Designing a nanobody against a DUF4440 domain-containing protein

The target is a DUF4440 domain-containing protein from Cytophagales.

Target sequence: MTAIQEVEQLERQRFAAQISKDYAVLEKIFADDLVYTHSNGHQDSKASYIASIRAGQSRYDQVDIEALSIRPYNDERTALVNGTVRIDLGPGPDGQPLTTRIKYAVVYIKNPQGWQLVLWHAQKQAS

Its site spans several strands and loops. Target His38, Ser39, Asn40 and His42 form a polar patch near Trp120, while Tyr60, Ile87, Leu89, Leu98, Thr100 and Ile102 offer a largely hydrophobic surface. A loop around Arg59 presents backbone for hydrogen bonding.

Starting nanobody: EVQLVESGGGLVQAGGSLRLSCAASGSISSIDIMGWYRQAPGKQRVVVASIEDDGSILYSNSVKGRFTISRDNAKNTVYLQMNSLKPEDTAVYYCWLFSESHGLYWGQGTQVTVSS

Here is the predicted structure of the unmutated complex.
Amino acid sequence: MTAIQEVEQLERQRFAAQISKDYAVLEKIFADDLVYTHSNGHQDSKASYIASIRAGQSRYDQVDIEALSIRPYNDERTALVNGTVRIDLGPGPDGQPLTTRIKYAVVYIKNPQGWQLVLWHAQKQAS
Amino acid sequence: EVQLVESGGGLVQAGGSLRLSCAASGSISSIDIMGWYRQAPGKQRVVVASIEDDGSILYSNSVKGRFTISRDNAKNTVYLQMNSLKPEDTAVYYCWLFSESHGLYWGQGTQVTVSS
Repeated sequence: MTAIQEVEQLERQRFAAQISKDYAVLEKIFADDLVYTHSNGHQDSKASYIASIRAGQSRYDQVDIEALSIRPYNDERTALVNGTVRIDLGPGPDGQPLTTRIKYAVVYIKNPQGWQLVLWHAQKQAS
Repeated sequence: EVQLVESGGGLVQAGGSLRLSCAASGSISSIDIMGWYRQAPGKQRVVVASIEDDGSILYSNSVKGRFTISRDNAKNTVYLQMNSLKPEDTAVYYCWLFSESHGLYWGQGTQVTVSS
């Protein structure tokens, strides 16, 4: 597989694991030095992010990737990802789901054990 | 852990009013959206109203003009003022919130019963 194909597969796996709370998958994908910056500026480490989803009951009905741009650098050892996801918040009025959108950037670094996510940065969107 | 506690439900005659409130407690740094679902007996839970941190509001058509949602960001609290209540408004009302940081949470619900 190409670096773009590998990183796209990991990005989809990561969202699925965040939704399903598959901690073993998250532990593998997240680098130990991850900085997870939320849209409000709050930052988590790998450990604190996983602890936060373990401690709370959270549920997304569905996460759909609407846009995904993957740019490899440094001989395919670094990948920059810009994406947009749509999150379903449940059944809305008039039979349509209520949704919200998050734009984000992530960085993957290729280590001897494979690609790992070292940065998540969500962006607050103007209306 | 984030917890949502609803209050203000009860029994009311048609044409009456109730005010629901819901406070989010626990360690949560930011709440992007707060809102209310309702679930009538034998029916699917549906969104009634939502309010974003910037003040943007959504209502279902069935409650527009009768219900008013508001939030107090300092208290992490959402309110639903329900006026001109109808028997069709009888349901369990659930407070919910969405945070990009923490996901989607909902409360245990409060019963609203509107008698004819």

Numbering is sequential along each chain. The nanobody leans on CDR3: Trp96 and Phe98 cover the hydrophobic surface, Glu100 reaches the polar patch, and Leu104 pairs with the backbone of target Arg59. All structures and binding outcomes here are computed rather than measured. Each round mutates the incumbent, the best design so far.

1. Ile33Leu, in CDR1, ranks lower than the starting design. Ile33 rests against target Thr100, and the leucine variant cannot be placed reliably. The beta-branched shape may matter, though there are no new contacts to confirm it.

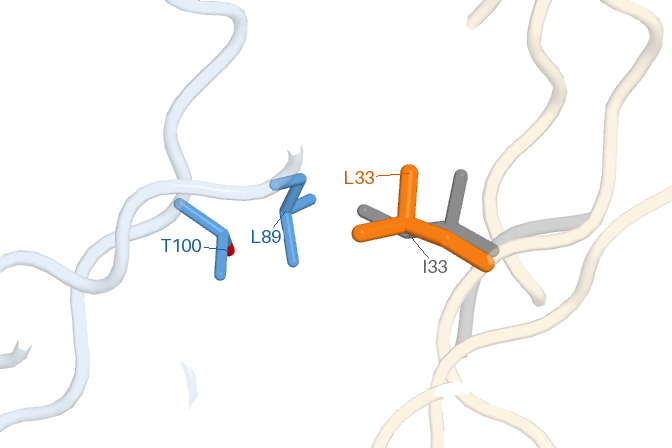
Ile33Leu near target Leu89 and Thr100, with the old side chain gray, the new one orange and target residues blue. Each close-up shows one of several predicted models, with close polar atoms joined by dashes; the description keeps to bonds found in a majority of the models.

2. With Ile33Gln and Glu100Asn, predicted affinity falls. Glu100 hydrogen-bonds to target His38, Trp120 and the Ser39 backbone, a network that a shorter, neutral asparagine probably cannot span. The variant has no dependable pose, however, and the polar replacement for Ile33 may contribute.

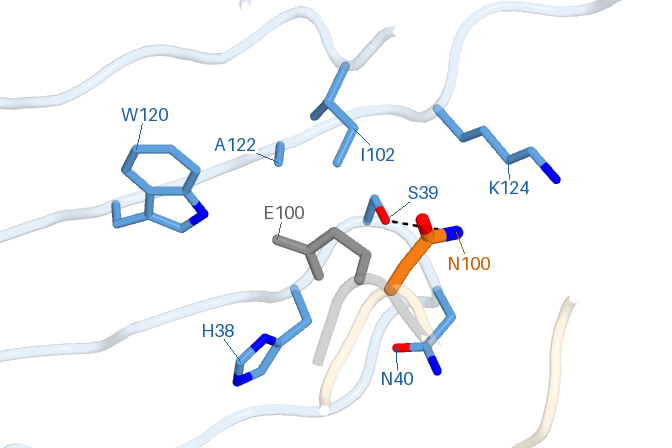
Glu100Asn among target His38, Ser39, Ile102 and Trp120.

3. Ser99Phe, Glu100Thr and Tyr105Asn together make a poorer predicted binder. In the incumbent, Ser99 only grazes target Tyr60, and Tyr105 lies along target Gly56 to Ser58. Losing the Glu100 hydrogen bonds is again a plausible cause, but three changes and an uncertain pose leave that open.

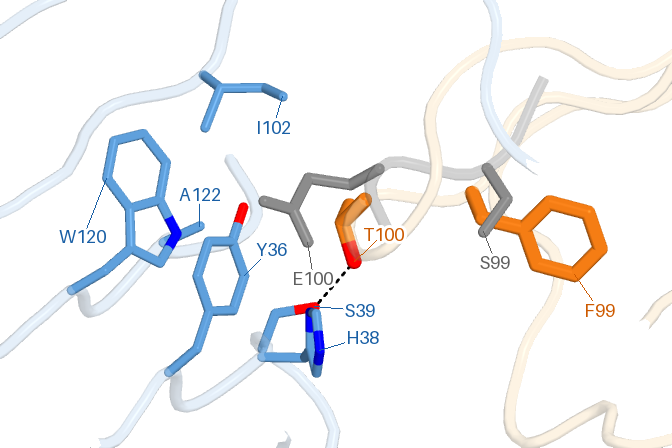
Glu100Thr and Ser99Phe with target Tyr36, His38 and Trp120.

4. Phe98Ile with Ser101His reduces predicted binding. Phe98 nestles among target Tyr60, Ile87, Leu89, Thr100 and Ile102, while Ser101 touches target His38. Isoleucine may underfill the ring's space, or histidine may fit badly; the variant yields no trustworthy structure to decide between them.

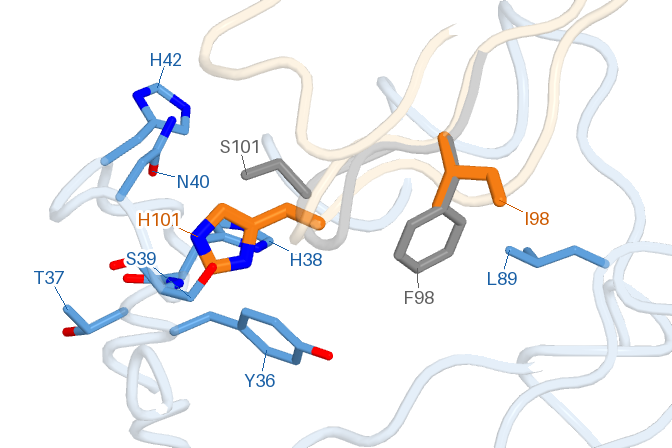
Ser101His and Phe98Ile laid onto the incumbent's pose, with target His38, His42 and Leu89.

5. Glu52Asp, Ser101Gln and His102Leu raise predicted affinity sharply. Where serine simply leaned on target His38, Gln101 packs against His38 and His42, hydrogen-bonds to Asn40 and His42, and bonds through its backbone to Ser58. Its longer amide side chain seems well suited to the polar patch. Leu102 replaces a marginal histidine contact with a backbone-to-backbone hydrogen bond to target Arg59, and Asp52 just reaches target Ser127. The CDR3 pair looks the likelier source of the gain, though no mutation is isolated. All three carry forward.

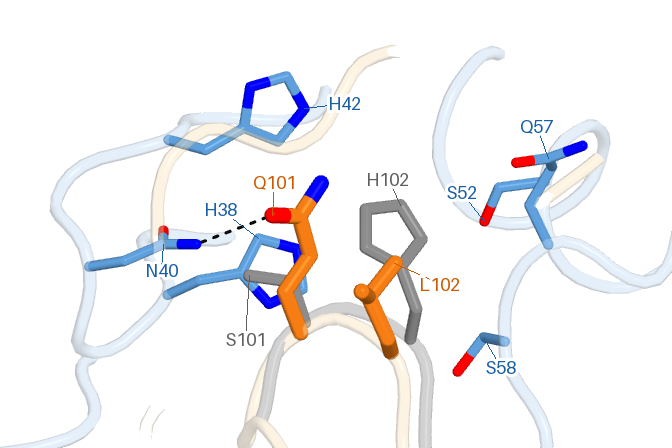
Ser101Gln and His102Leu with target His38, Asn40, His42 and Ser58.

6. Gln101Ser and Leu102Gln rank far lower than the new incumbent. No reliable pose emerges, and serine presumably cannot reach target Asn40 and His42 as glutamine does. Asp52 is still present, so it cannot sustain the previous gain in this combination.

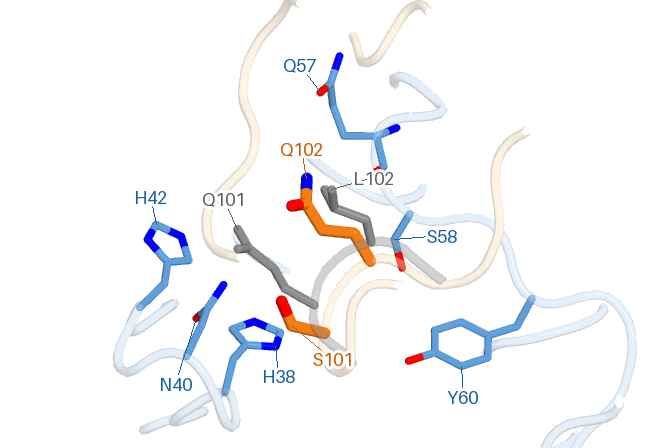
Gln101Ser and Leu102Gln laid onto the incumbent's pose, near target His38, Asn40 and His42.

7. Leu58Asp, in CDR2, ranks higher and joins the incumbent. Leucine packed against target Leu98, whereas aspartate hardly meets it, and binder Glu100 loses its packing on target Ser39. The contacts do not explain the improvement.

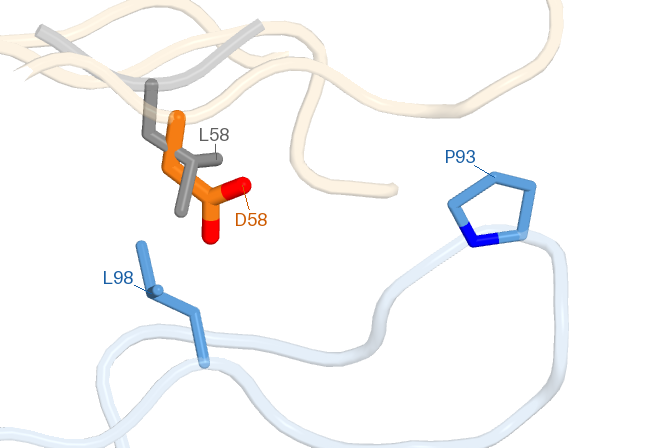
Leu58Asp beside target Pro93 and Leu98.

8. Predicted binding is greatly reduced by Glu100Asn with Tyr105Trp. The incumbent's Glu100 holds its polar network plus a backbone hydrogen bond to target Tyr60, and Tyr105 bonds to the target Gly56 backbone and packs against Gln57 and Arg59. The variant cannot be positioned with confidence. As in round 2, suspicion falls on Asn100, although the bulky tryptophan could also interfere.

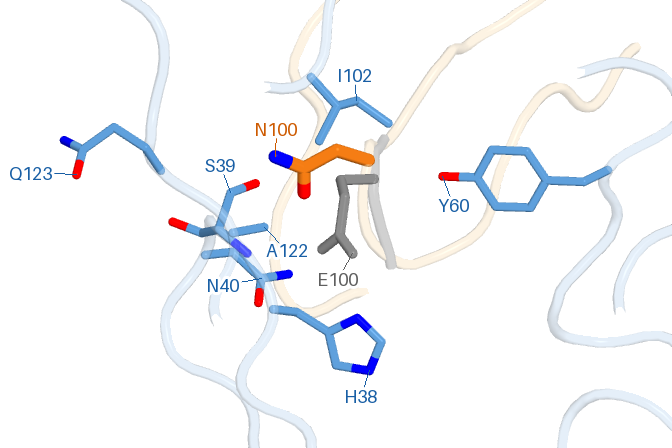
Glu100Asn laid onto the incumbent's pose, with target His38, Ser39, Tyr60 and Ile102.

9. Ser50Phe, Asp58Leu and Tyr105Asp give a much poorer predicted binder. Phe50 gains packing on target Leu98 and Leu58 meets Pro93, but Asp105 keeps only a faint contact with target Gln57. Elsewhere, binder Ile33 and Gln44 lose their contacts with target Thr100 and Pro91. The added bulk may shift the binder, and the set also reverses the favorable mutation of round 7.

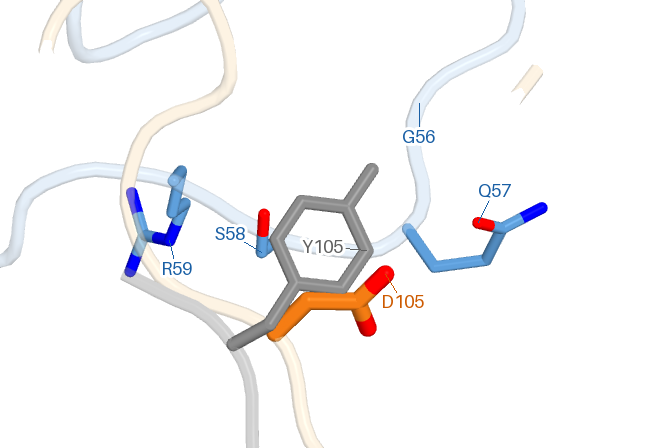
Tyr105Asp against target Gly56, Gln57, Ser58 and Arg59.

10. Ser29Tyr, Ser30Phe and Ile33Ala, all in CDR1, rank far lower. The serines lay by target Asn40; now Tyr29 packs and hydrogen-bonds with target His42, and Phe30 lies on Asn40 and Lys124. Ala33, however, loses target Thr100. That loss may outweigh the new contacts, or two aromatic rings may suit this polar edge poorly.

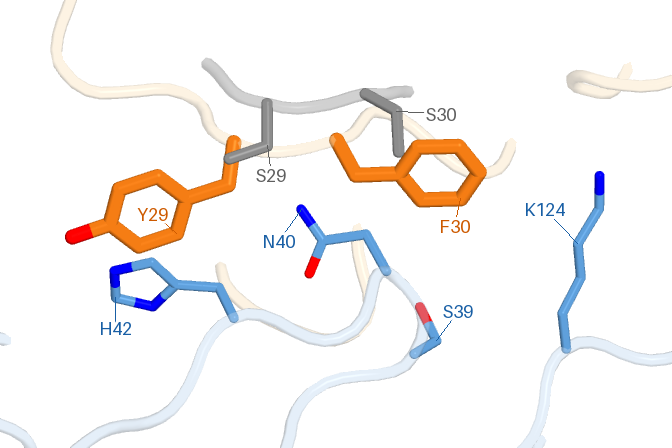
Ser29Tyr and Ser30Phe with target Asn40, His42 and Lys124.

11. With Ser29Glu and Tyr105Asn, predicted affinity rises, and both are kept. Glu29 trades serine's contact with target Asn40 for packing and a hydrogen bond with His42, a natural partner for a carboxylate. The backbone of binder Ser30 also gains a bond to Asn40. Asn105 gives up the tyrosine's contacts and only brushes target Arg59, suggesting that the ring is dispensable here and that the gain comes from CDR1.

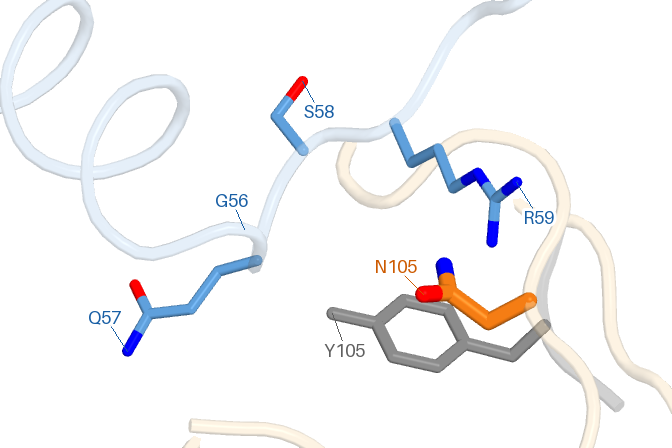
Tyr105Asn beside the target segment from Gly56 to Arg59.

12. Asp54Glu and Gln101Val make predicted affinity fall steeply. Asp54 scarcely reaches target Ser127, whereas Gln101 engages His38, Asn40 and His42. The variant's pose is unresolved, but valine, short and unable to form side-chain hydrogen bonds, is the likelier cause.

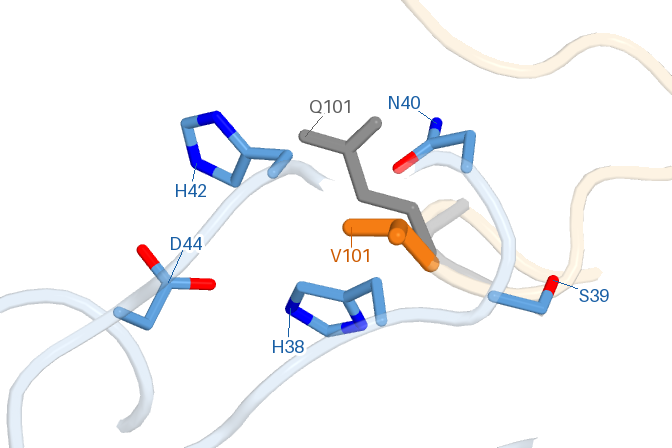
Gln101Val laid onto the incumbent's pose, with target His38, Asn40 and His42.

13. Ser99Val, Glu100Asp and Leu104Val rank far below the incumbent. Asp100 hydrogen-bonds to target Ser39 but loses the bonds to His38 and Trp120, which suggests that charge without reach is insufficient. Val104 keeps the backbone pairing with target Arg59 but no longer packs on Leu89. Val99 picks up target Asn40, evidently without making up the difference.

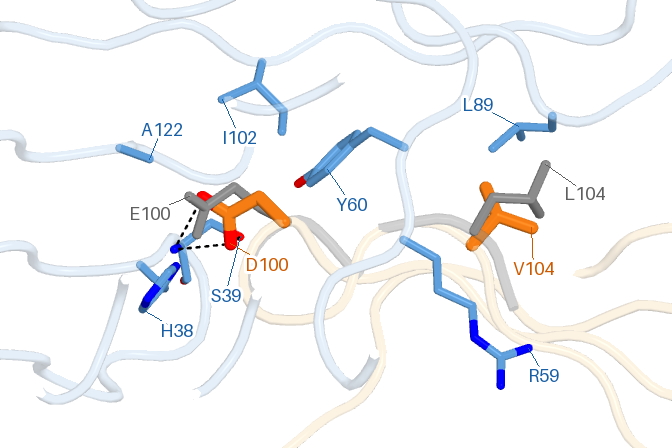
Glu100Asp and Leu104Val with target His38, Ser39, Arg59 and Leu89.

14. Glu29Ser with Gln101Pro is a far poorer predicted binder. Both positions leave target His42: Ser29 bonds to Asp44 and Ser52, and Pro101 packs against His38, Tyr49 and Ser52. Glutamine's hydrogen bonds vanish, as does the bond from binder Glu100 to target His38. Proline, rigid and lacking a backbone NH, may reseat the loop.

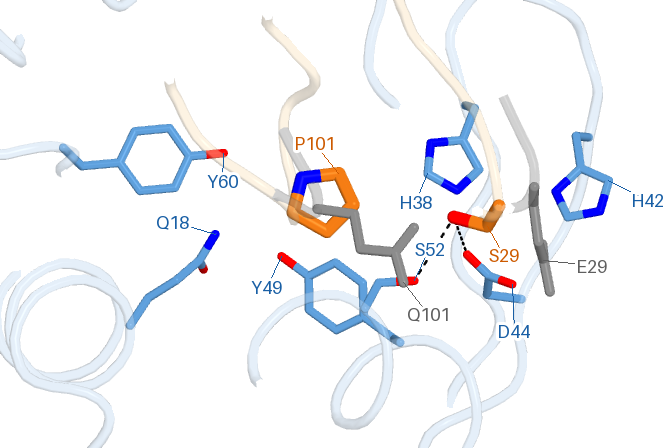
Gln101Pro and Glu29Ser, with the incumbent laid onto the new pose, near target His38, His42, Asp44 and Tyr49.

15. Phe98Lys alone greatly reduces predicted binding. The ring sat at the center of the target's hydrophobic surface, and no convincing pose survives its replacement. Burying a charge against target Ile87, Leu89 and Ile102 would probably be costly.

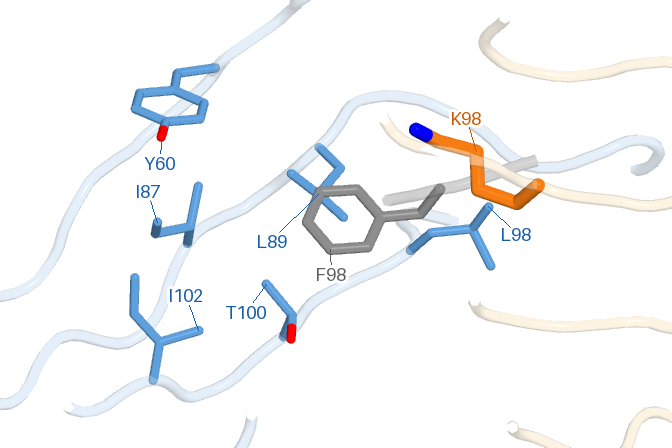
Phe98Lys among target Tyr60, Ile87, Leu89 and Ile102.

16. Asp32Glu leaves predicted binding essentially unchanged, and the incumbent stays. Either acid only skims target Ser39, consistent with a peripheral position. Binder Ser30 loses its backbone bond to target Asn40 at no evident cost.

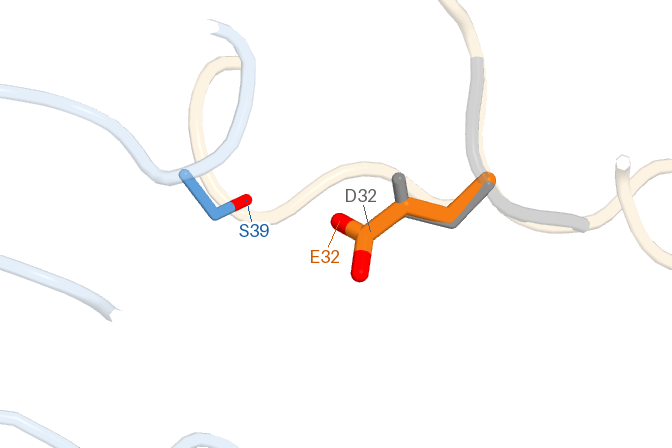
Asp32Glu beside target Ser39.

The best design is that of round 11, which ranks far above the start and has a confidently predicted interface. It carries Ser29Glu, Glu52Asp, Leu58Asp, Ser101Gln, His102Leu and Tyr105Asn.

Final sequence: EVQLVESGGGLVQAGGSLRLSCAASGSIESIDIMGWYRQAPGKQRVVVASIDDDGSIDYSNSVKGRFTISRDNAKNTVYLQMNSLKPEDTAVYYCWLFSEQLGLNWGQGTQVTVSS

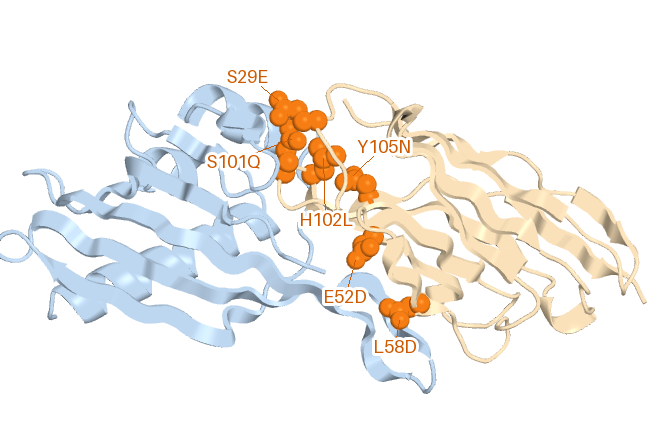
The final complex, with the target pale blue, the binder pale orange and side chains that differ from the start as orange spheres.

The predictions favor a binder whose CDR3 serves both halves of the site. For the hydrophobic surface, that means an aromatic Phe98, supported by Trp96 and Leu104 on target Leu89. For the polar patch, it means long hydrogen-bonding side chains: Glu100 for target His38 and Trp120, and Gln101 for Asn40 and His42. Binder Leu102 and Leu104 hold target Arg59 through backbone bonds.

Around this core, the predictions favor binder Ile33 against target Thr100, aspartate over leucine at 58, and probably Glu29 facing target His42. Binder position 32 accepts either acid, and 105 need not be aromatic. They disfavor lysine at 98, shorter side chains at 100, and serine, valine or proline at 101, though the evidence at 100 and 101 comes entirely from combined mutations.